Side-chain swaps in a nanobody against a bacterial KTSC domain-containing protein

The target is a KTSC domain-containing protein from bacteria, and the binder is a nanobody. Every structure, contact and outcome described here is a computer prediction; nothing has been measured in a laboratory.

Target sequence: MNNYGVEMIPVRSSNVQEIGYDEENQELYVRFIKNNSLYRYNGVPIAEFYGLQNASSVGGYLNENIKKGPYAYQQLE

Starting nanobody sequence: QVKLEESGGGSVQAGGSLRLSCAASGHISSIGVKGWFRQVPGKEREGVARIISENDRTWYADSVRDRFTISQDNAKNTVYLQMNSLKLEDTAIYYCTLLGLDLSLGRSPYRVWGQGTQVTVSS

Residues are numbered sequentially along each chain as shown, not by an antibody scheme. The target site combines helical residues (I46, A47, E48, Y50, G51, N54, Y61, E64, N65) with strand residue Q26 and loop residues P45, K68, G69, P70 and Y71. It therefore offers a small nonpolar patch around A47 and Y50, acidic groups at E48 and E64, and a loop ending in P70 and Y71.

In the starting model, CDR2 covers the loop. Binder I52 packs against P45, P70 and Y71, W59 lies against K68, G69 and P70, and R57 hydrogen-bonds to the backbone of P70. Binder E54 hydrogen-bonds to Q26, while R50 forms a salt bridge with E48 and contacts N65. From CDR3, L99 and L101 share A47 and reach E48 and Y50 respectively, P109 meets Y50 and G51, R107 pairs with E23 and packs on Y50, and R111 hydrogen-bonds to N65. V33 in CDR1 touches E48, and framework residues F37 and R45 meet E64.

Each trial below changes the best design so far, called the template. A swap is carried forward only if the new design is predicted to be better.

Trial 1. The swap is R to Y at position 50, in CDR2. It is predicted to bind far worse, and the template stays as it was. R50 had a salt bridge with target E48 and both a hydrogen bond and packing at N65. With Y50 the model gives no reliable placement, so no new contacts can be read. A likely reason is that tyrosine brings no positive charge to a region lined by E48 and E64.

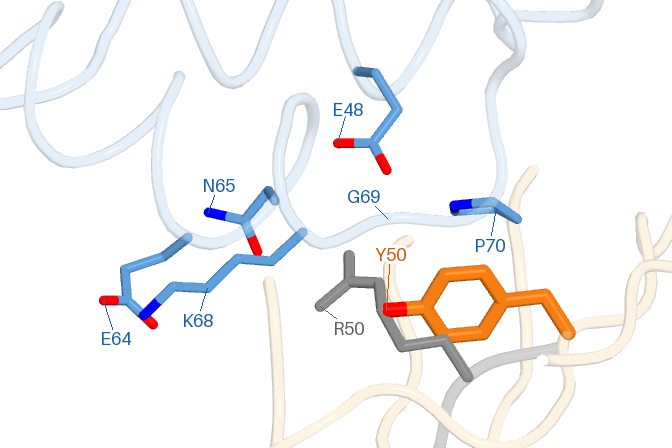
Close-up of R50Y, with the old side chain in gray, the new one in orange and target residues E48, E64, N65, K68, G69 and P70 in blue. Throughout, dashed lines are the polar contacts of just the one model drawn; some don't hold up in repeat predictions, and the text doesn't count them.

Trial 2. The same position changes from R to K. This swap is expected to enhance affinity, and K50 enters the template. The salt bridge with E48 and the contacts with N65 give way to hydrogen bonds from the lysine side chain to the backbone of target E64 and K68. Elsewhere, R57 loses its hydrogen bond to the backbone of P70 but still packs there. Lysine keeps the positive charge, and its new backbone contacts may more than repay the lost ones.

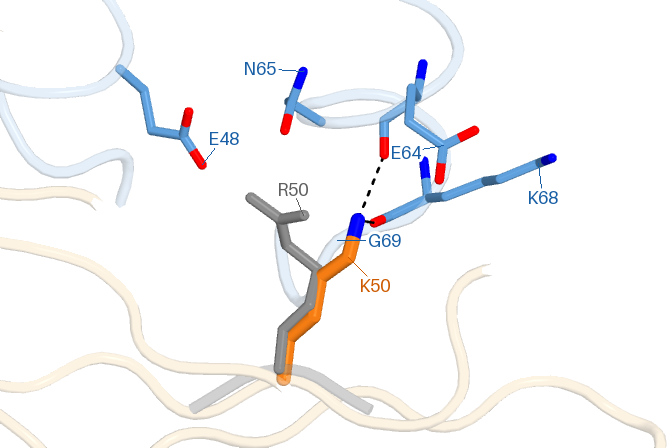
Close-up of R50K, with target residues E48, E64, N65, K68 and G69.

Trial 3. The swap is S to R at position 108, in CDR3. Predicted binding is about the same, so the template is kept. Neither the serine nor the arginine makes a lasting contact with the target, which fits the flat result: added charge and length appear to find no partner here.

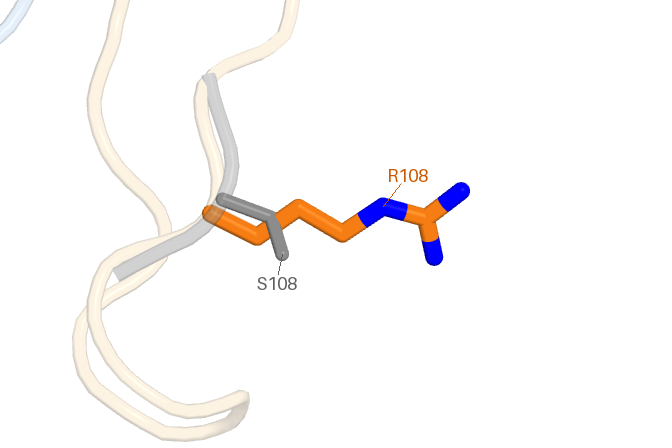
Close-up of S108R, where no target residue is close enough to be drawn.

Trial 4. The swap is L to V at position 99, in CDR3. It is predicted to bind worse and is not carried forward. L99 packs on target A47 and E48, whereas V99 keeps only A47. Valine is also nonpolar but smaller, so it probably fills less of this spot.

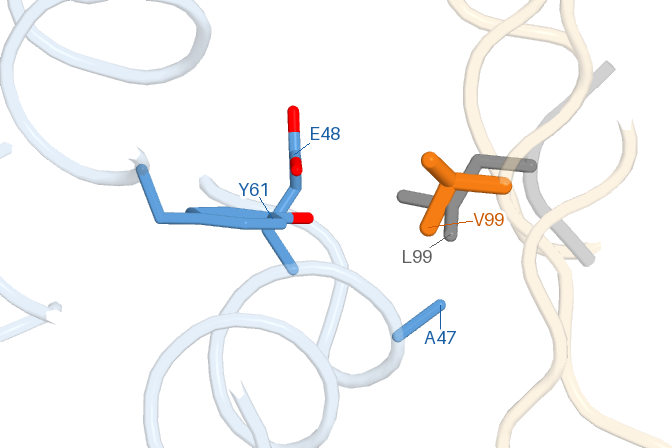
Close-up of L99V, with target residues A47, E48 and Y61.

Trial 5. Two swaps are made together: T to A at position 58, in CDR2, and L to T at position 99. The pair is predicted to bind far worse, and the template stands. Residue 58 makes only slight contact with P70 before and after. T99 gives up the packing on A47 and E48 for a faint contact with Y61, and binder E54 loses its hydrogen bond to Q26. Losing a nonpolar side chain at 99 plausibly matters, but the two swaps are not separated.

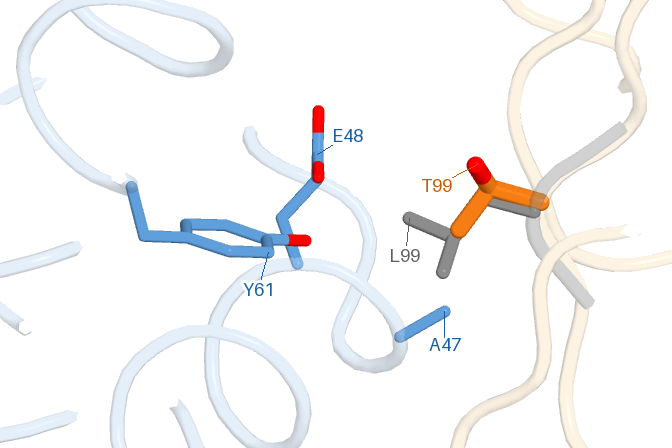
Close-up of L99T, with target residues A47, E48 and Y61.

Trial 6. The swap is I to K at position 52, in CDR2. It is expected to reduce affinity sharply, and I52 remains. The isoleucine packs on P45, P70 and Y71; the lysine only grazes Q26 and P45. The surroundings shift too: V33 moves from E48 to P45, and K50 trades its backbone hydrogen bonds for a salt bridge with E48. A new salt bridge also links binder E44 to target K68. These gains do not rescue the design, perhaps because a charged side chain poorly replaces a nonpolar one beside the prolines and Y71.

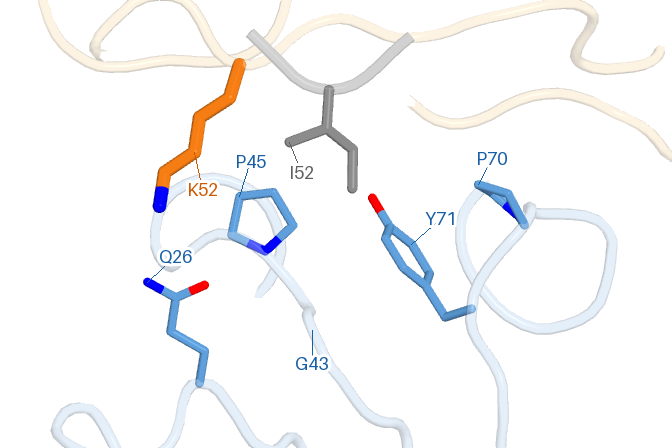
Close-up of I52K, with target residues Q26, G43, P45, P70 and Y71.

Trial 7. The swap is L to R at position 101, in CDR3. The variant is predicted to bind far more weakly, so the template is unchanged. L101 packs on target A47 and Y50. For R101 the model offers no trustworthy placement, and its contacts cannot be described. Putting a charge where leucine met a largely nonpolar patch is a reasonable explanation.

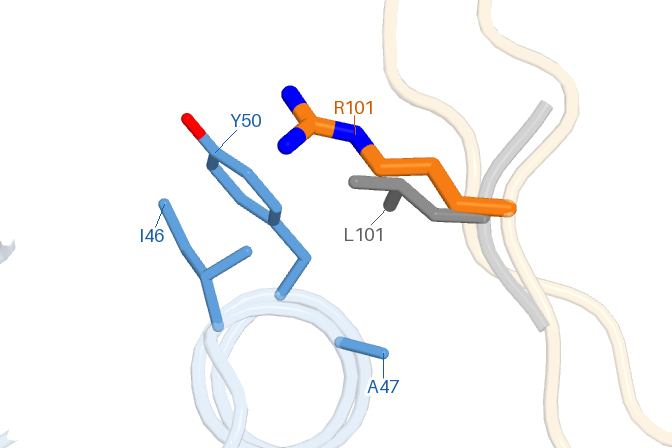
Close-up of L101R, with the variant laid onto the earlier design's pose and target residues I46, A47 and Y50 drawn.

Trial 8. The swap is R to H at position 57, in CDR2. It is predicted to make little difference, and R57 stays in the template. The arginine packs on target P70, while the histidine has only marginal contact with it. That this loss costs so little suggests that the arginine's packing adds little to the predicted binding.

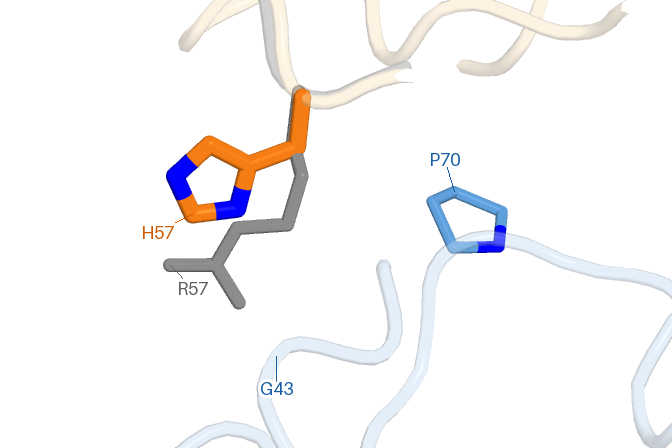
Close-up of R57H, with target residues G43 and P70.

Trial 9. The swap is W to Y at position 59, in CDR2. It is expected to hurt binding, and the tryptophan is retained. Both side chains pack on the same three target residues, K68, G69 and P70, so the list of contacts does not separate them. Tyrosine is aromatic too, but smaller, and may cover this stretch of loop less fully.

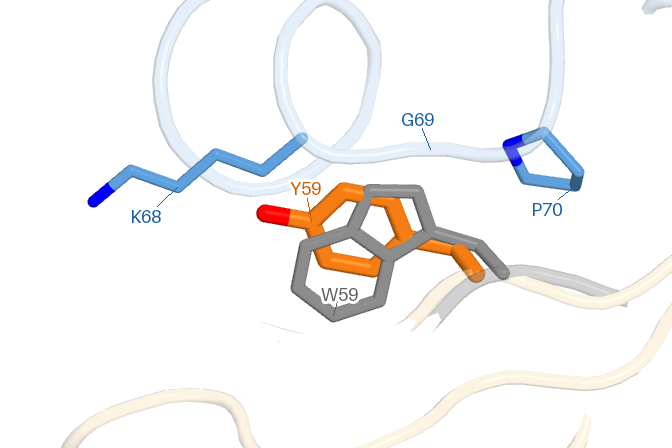
Close-up of W59Y, with target residues K68, G69 and P70.

Trial 10. The swap is R to K at position 111, in CDR3. Binding is predicted to be worse, and the template does not change. Both residues carry a positive charge and both hydrogen-bond to target N65. The contacts therefore leave the drop unexplained.

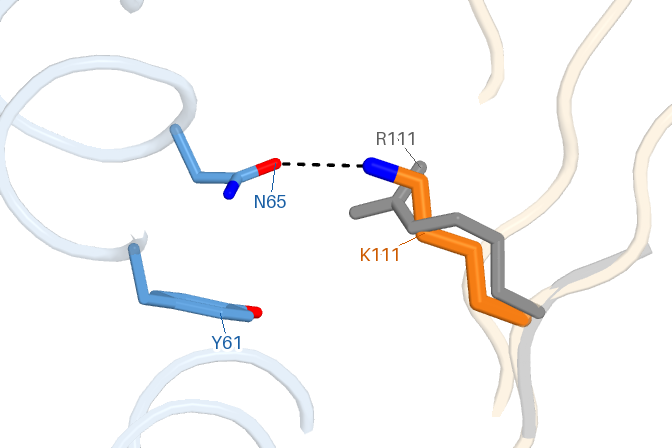
Close-up of R111K, with target residues Y61 and N65.

Trial 11. Two swaps are combined: R to F at position 57 and R to W at position 107, in CDR3. Together they are predicted to bind worse, and neither is kept. F57 has only a weak contact with P70, where R57 packed. W107 still packs on Y50 but cannot keep the salt bridge that R107 made with target E23, since tryptophan has no charge. That loss may contribute, though the trial cannot assign the blame to either swap.

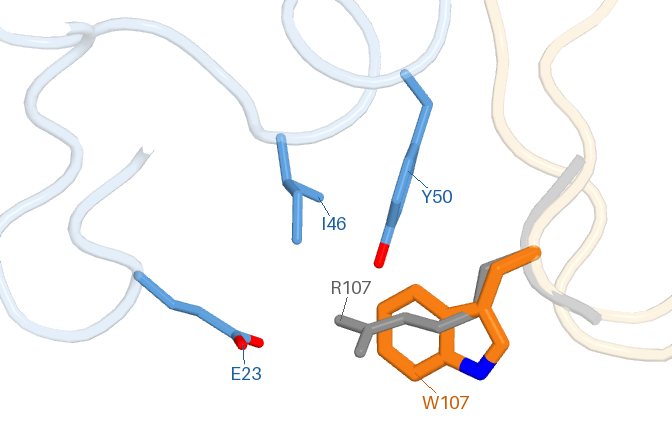
Close-up of R107W, with target residues E23, I46 and Y50.

Trial 12. The swap is E to Y at position 54, in CDR2. The outcome is predicted to be about level, so E54 stays. Like the glutamate, the tyrosine hydrogen-bonds to target Q26, and it adds packing on Q26 and P45. At the same time R57 loses its packing on P70. The larger aromatic side chain finds more to touch, but the gain and the loss may roughly cancel.

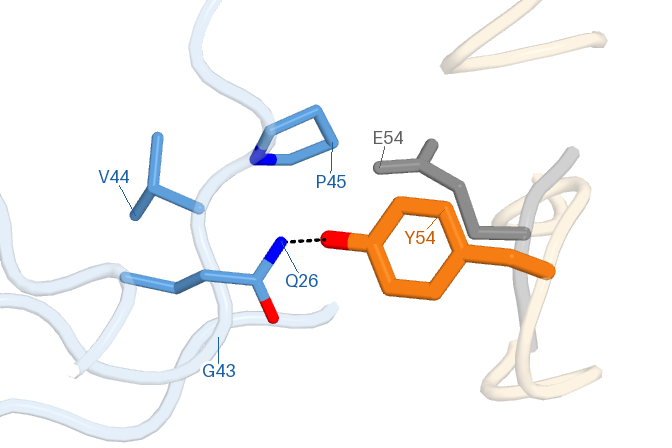
Close-up of E54Y, with target residues Q26, G43, V44 and P45.

Trial 13. Two swaps are made: K back to R at position 50, and S to E at position 108. The pair is predicted to bind more weakly, and K50 and S108 are retained. R50 again hydrogen-bonds to and packs on N65, but the lysine's hydrogen bonds to the backbone of E64 and K68 are gone. E108 makes no lasting contact, as with serine, and E54 loses its hydrogen bond to Q26. The result agrees with the earlier preference for lysine at 50, although the change at 108 clouds the comparison.

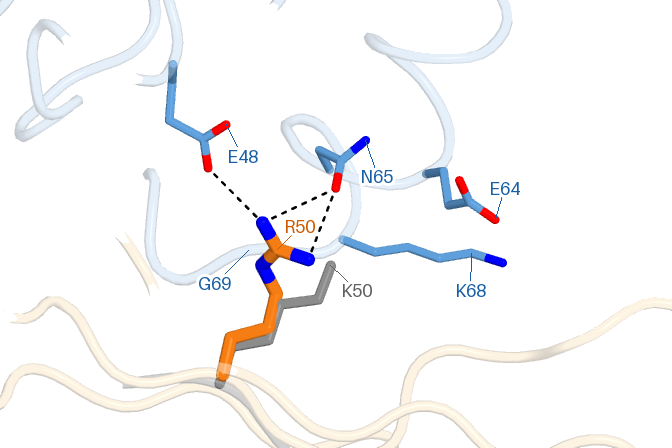
Close-up of K50R, with target residues E48, E64, N65, K68 and G69.

Trial 14. The swap is P to V at position 109, in CDR3. It is predicted to bind better, and V109 joins the template. The proline packs on target Y50 and G51; the valine keeps both and adds A47. A nonpolar side chain that reaches one more nonpolar neighbor is a plausible source of the gain.

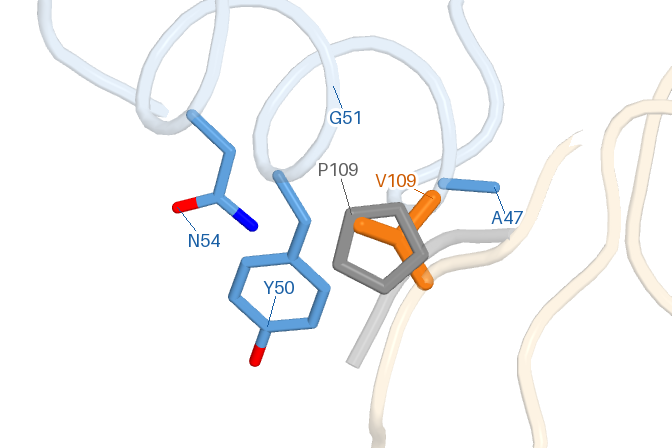
Close-up of P109V, with target residues A47, Y50, G51 and N54.

Trial 15. Two swaps are made together: I to H at position 52 and R to G at position 107. The pair is predicted to perform about the same, so the template is kept. H52 still packs on P45, P70 and Y71 and adds a hydrogen bond to the backbone of G43. G107, with no side chain, loses the salt bridge with E23 and only brushes Y50. Nearby, V33 shifts from E48 to P45 and P70, K50 packs on K68, E54 loses Q26 and V109 loses G51. Gains and losses may balance, but the share of each swap is unknown.

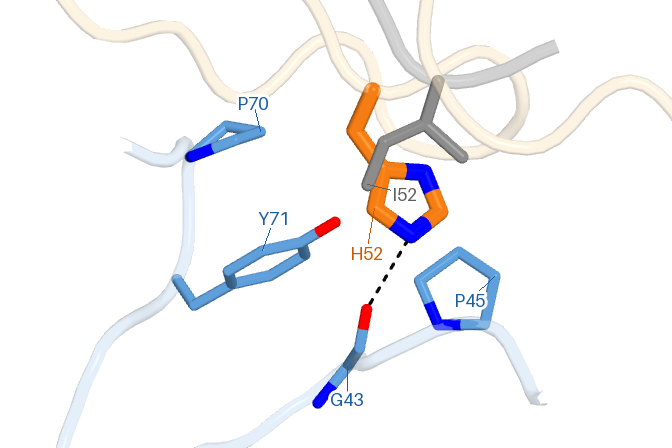
Close-up of I52H, with target residues G43, P45, P70 and Y71.

Trial 16. The swap is V to T at position 109. It is expected to reduce affinity, and the valine remains. T109 still packs on A47 and Y50 but no longer on G51. The two side chains are similar in size, so the likelier reason is polarity: threonine brings a hydroxyl group to a mainly nonpolar patch.

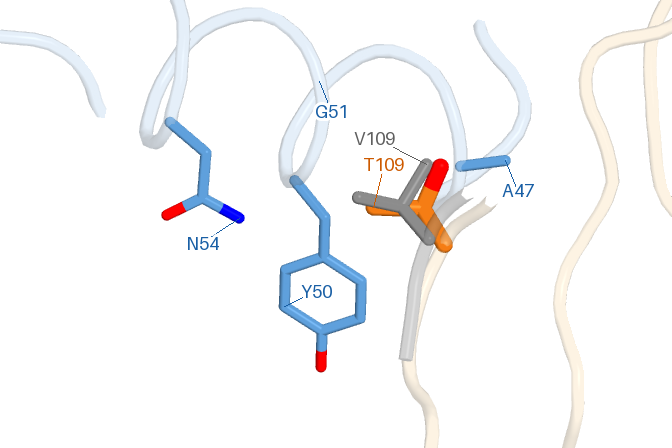
Close-up of V109T, with target residues A47, Y50, G51 and N54.

Trial 17. The swap is K to H at position 50. It is predicted to bind far worse, and K50 is kept. The hydrogen bonds to the backbone of E64 and K68 vanish, and H50 packs on Y71 instead. Binder F37 loses E64 and V109 loses A47, while R107 gains packing on Y50. Histidine is shorter than lysine and mostly uncharged at neutral pH, which probably suits this acidic region less well.

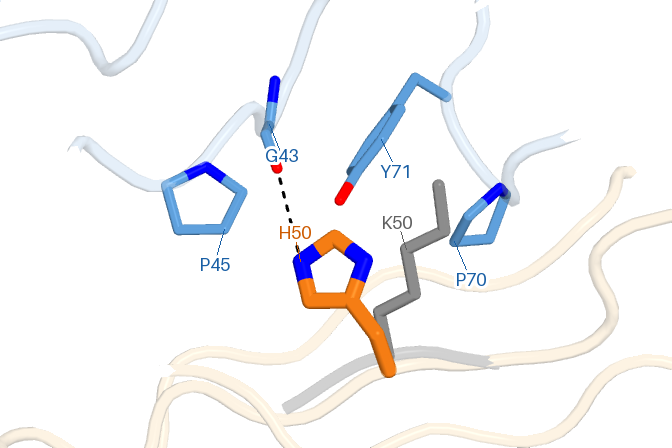
Close-up of K50H, with the old binder laid onto the new pose and target residues G43, P45, P70 and Y71 drawn.

Trial 18. Two swaps are combined: G to A at position 32, in CDR1, and G to V at position 100, in CDR3. The pair is expected to help, and both enter the template. Their own contacts do not show why: residue 32 touches P45 and A47 only lightly before and after, and V100 loses even the glycine's faint contact with A47. The changes lie elsewhere. K50 adds packing on K68, and R107 exchanges its salt bridge with E23 for a hydrogen bond and packing at Y50, while V109 loses G51. The benefit belongs to the pair, with no way to divide it.

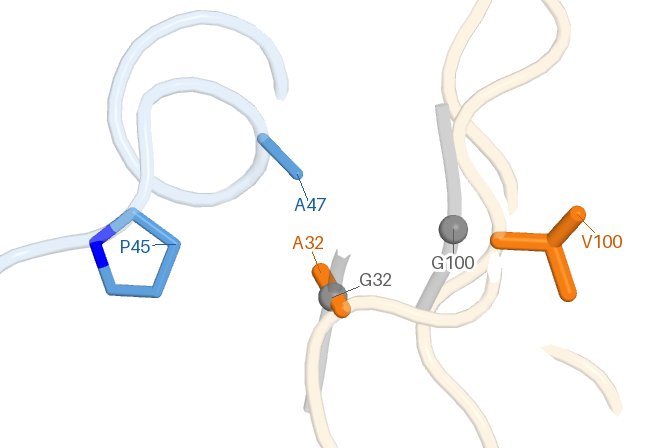
Close-up of G32A and G100V, with target residues P45 and A47.

Trial 19. The swap is L to K at position 99. It is predicted to bind far more weakly, and the template stays as it was. K99 looks well connected, packing on and forming a salt bridge with E48 and hydrogen-bonding to Y61 and N65. However, it loses the packing on A47, V33 loses E48, K50 loses its packing on K68, and R107 loses its hydrogen bond to Y50. The new polar contacts apparently do not make up for a nonpolar side chain at this spot.

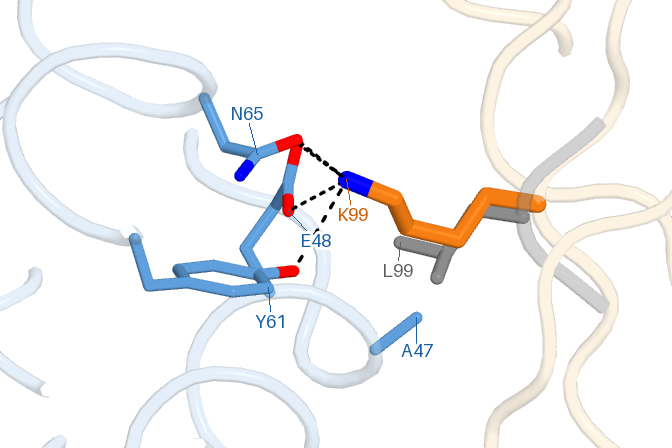
Close-up of L99K, with target residues A47, E48, Y61 and N65.

The best design overall is the one from trial 18, which carries K50, V109, A32 and V100. It is predicted to bind far better than the starting nanobody, and its modelled interface is a confident one.

Final nanobody sequence: QVKLEESGGGSVQAGGSLRLSCAASGHISSIAVKGWFRQVPGKEREGVAKIISENDRTWYADSVRDRFTISQDNAKNTVYLQMNSLKLEDTAIYYCTLLVLDLSLGRSVYRVWGQGTQVTVSS

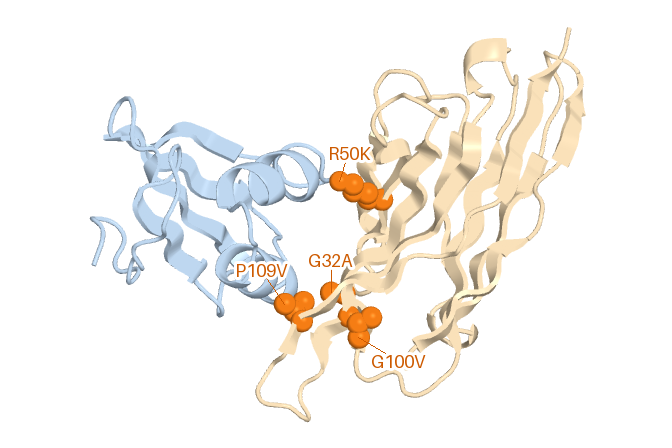
The whole final complex, with the target in pale blue, the binder in pale orange and the side chains that differ from the start as orange spheres.

What this target wants from a binder, as far as the predictions go, is a nonpolar core with well-placed polar contacts around it. In CDR3, they favor leucine at 99, the only residue tried there that packs on both A47 and E48; valine falls short, and lysine fails badly despite its new polar contacts. Leucine is also preferred to arginine at 101, against A47 and Y50. At 109, valine is favored over both proline and threonine, so a nonpolar, branched side chain seems to suit that patch.

In CDR2, the predictions favor lysine at 50, where its side chain can hydrogen-bond to the backbone of E64 and K68. Arginine is weaker, and tyrosine and histidine are much weaker. Position 52 should keep its packing on P45, P70 and Y71: isoleucine does this and lysine does not, while histidine held level only alongside a second change. Tryptophan is preferred to tyrosine at 59, over K68, G69 and P70, and arginine to lysine at 111, beside N65, for reasons the contacts do not reveal.

Other positions look more forgiving. Histidine at 57 and tyrosine at 54 change little, and arginine at 108 finds no partner. The role of R107 remains open, because it was changed only in company. Alanine at 32 and valine at 100 are best kept as a pair until each is tested alone. The main thing to avoid is placing a charge in the nonpolar contacts at 52, 99 or 101, even where it promises a new salt bridge.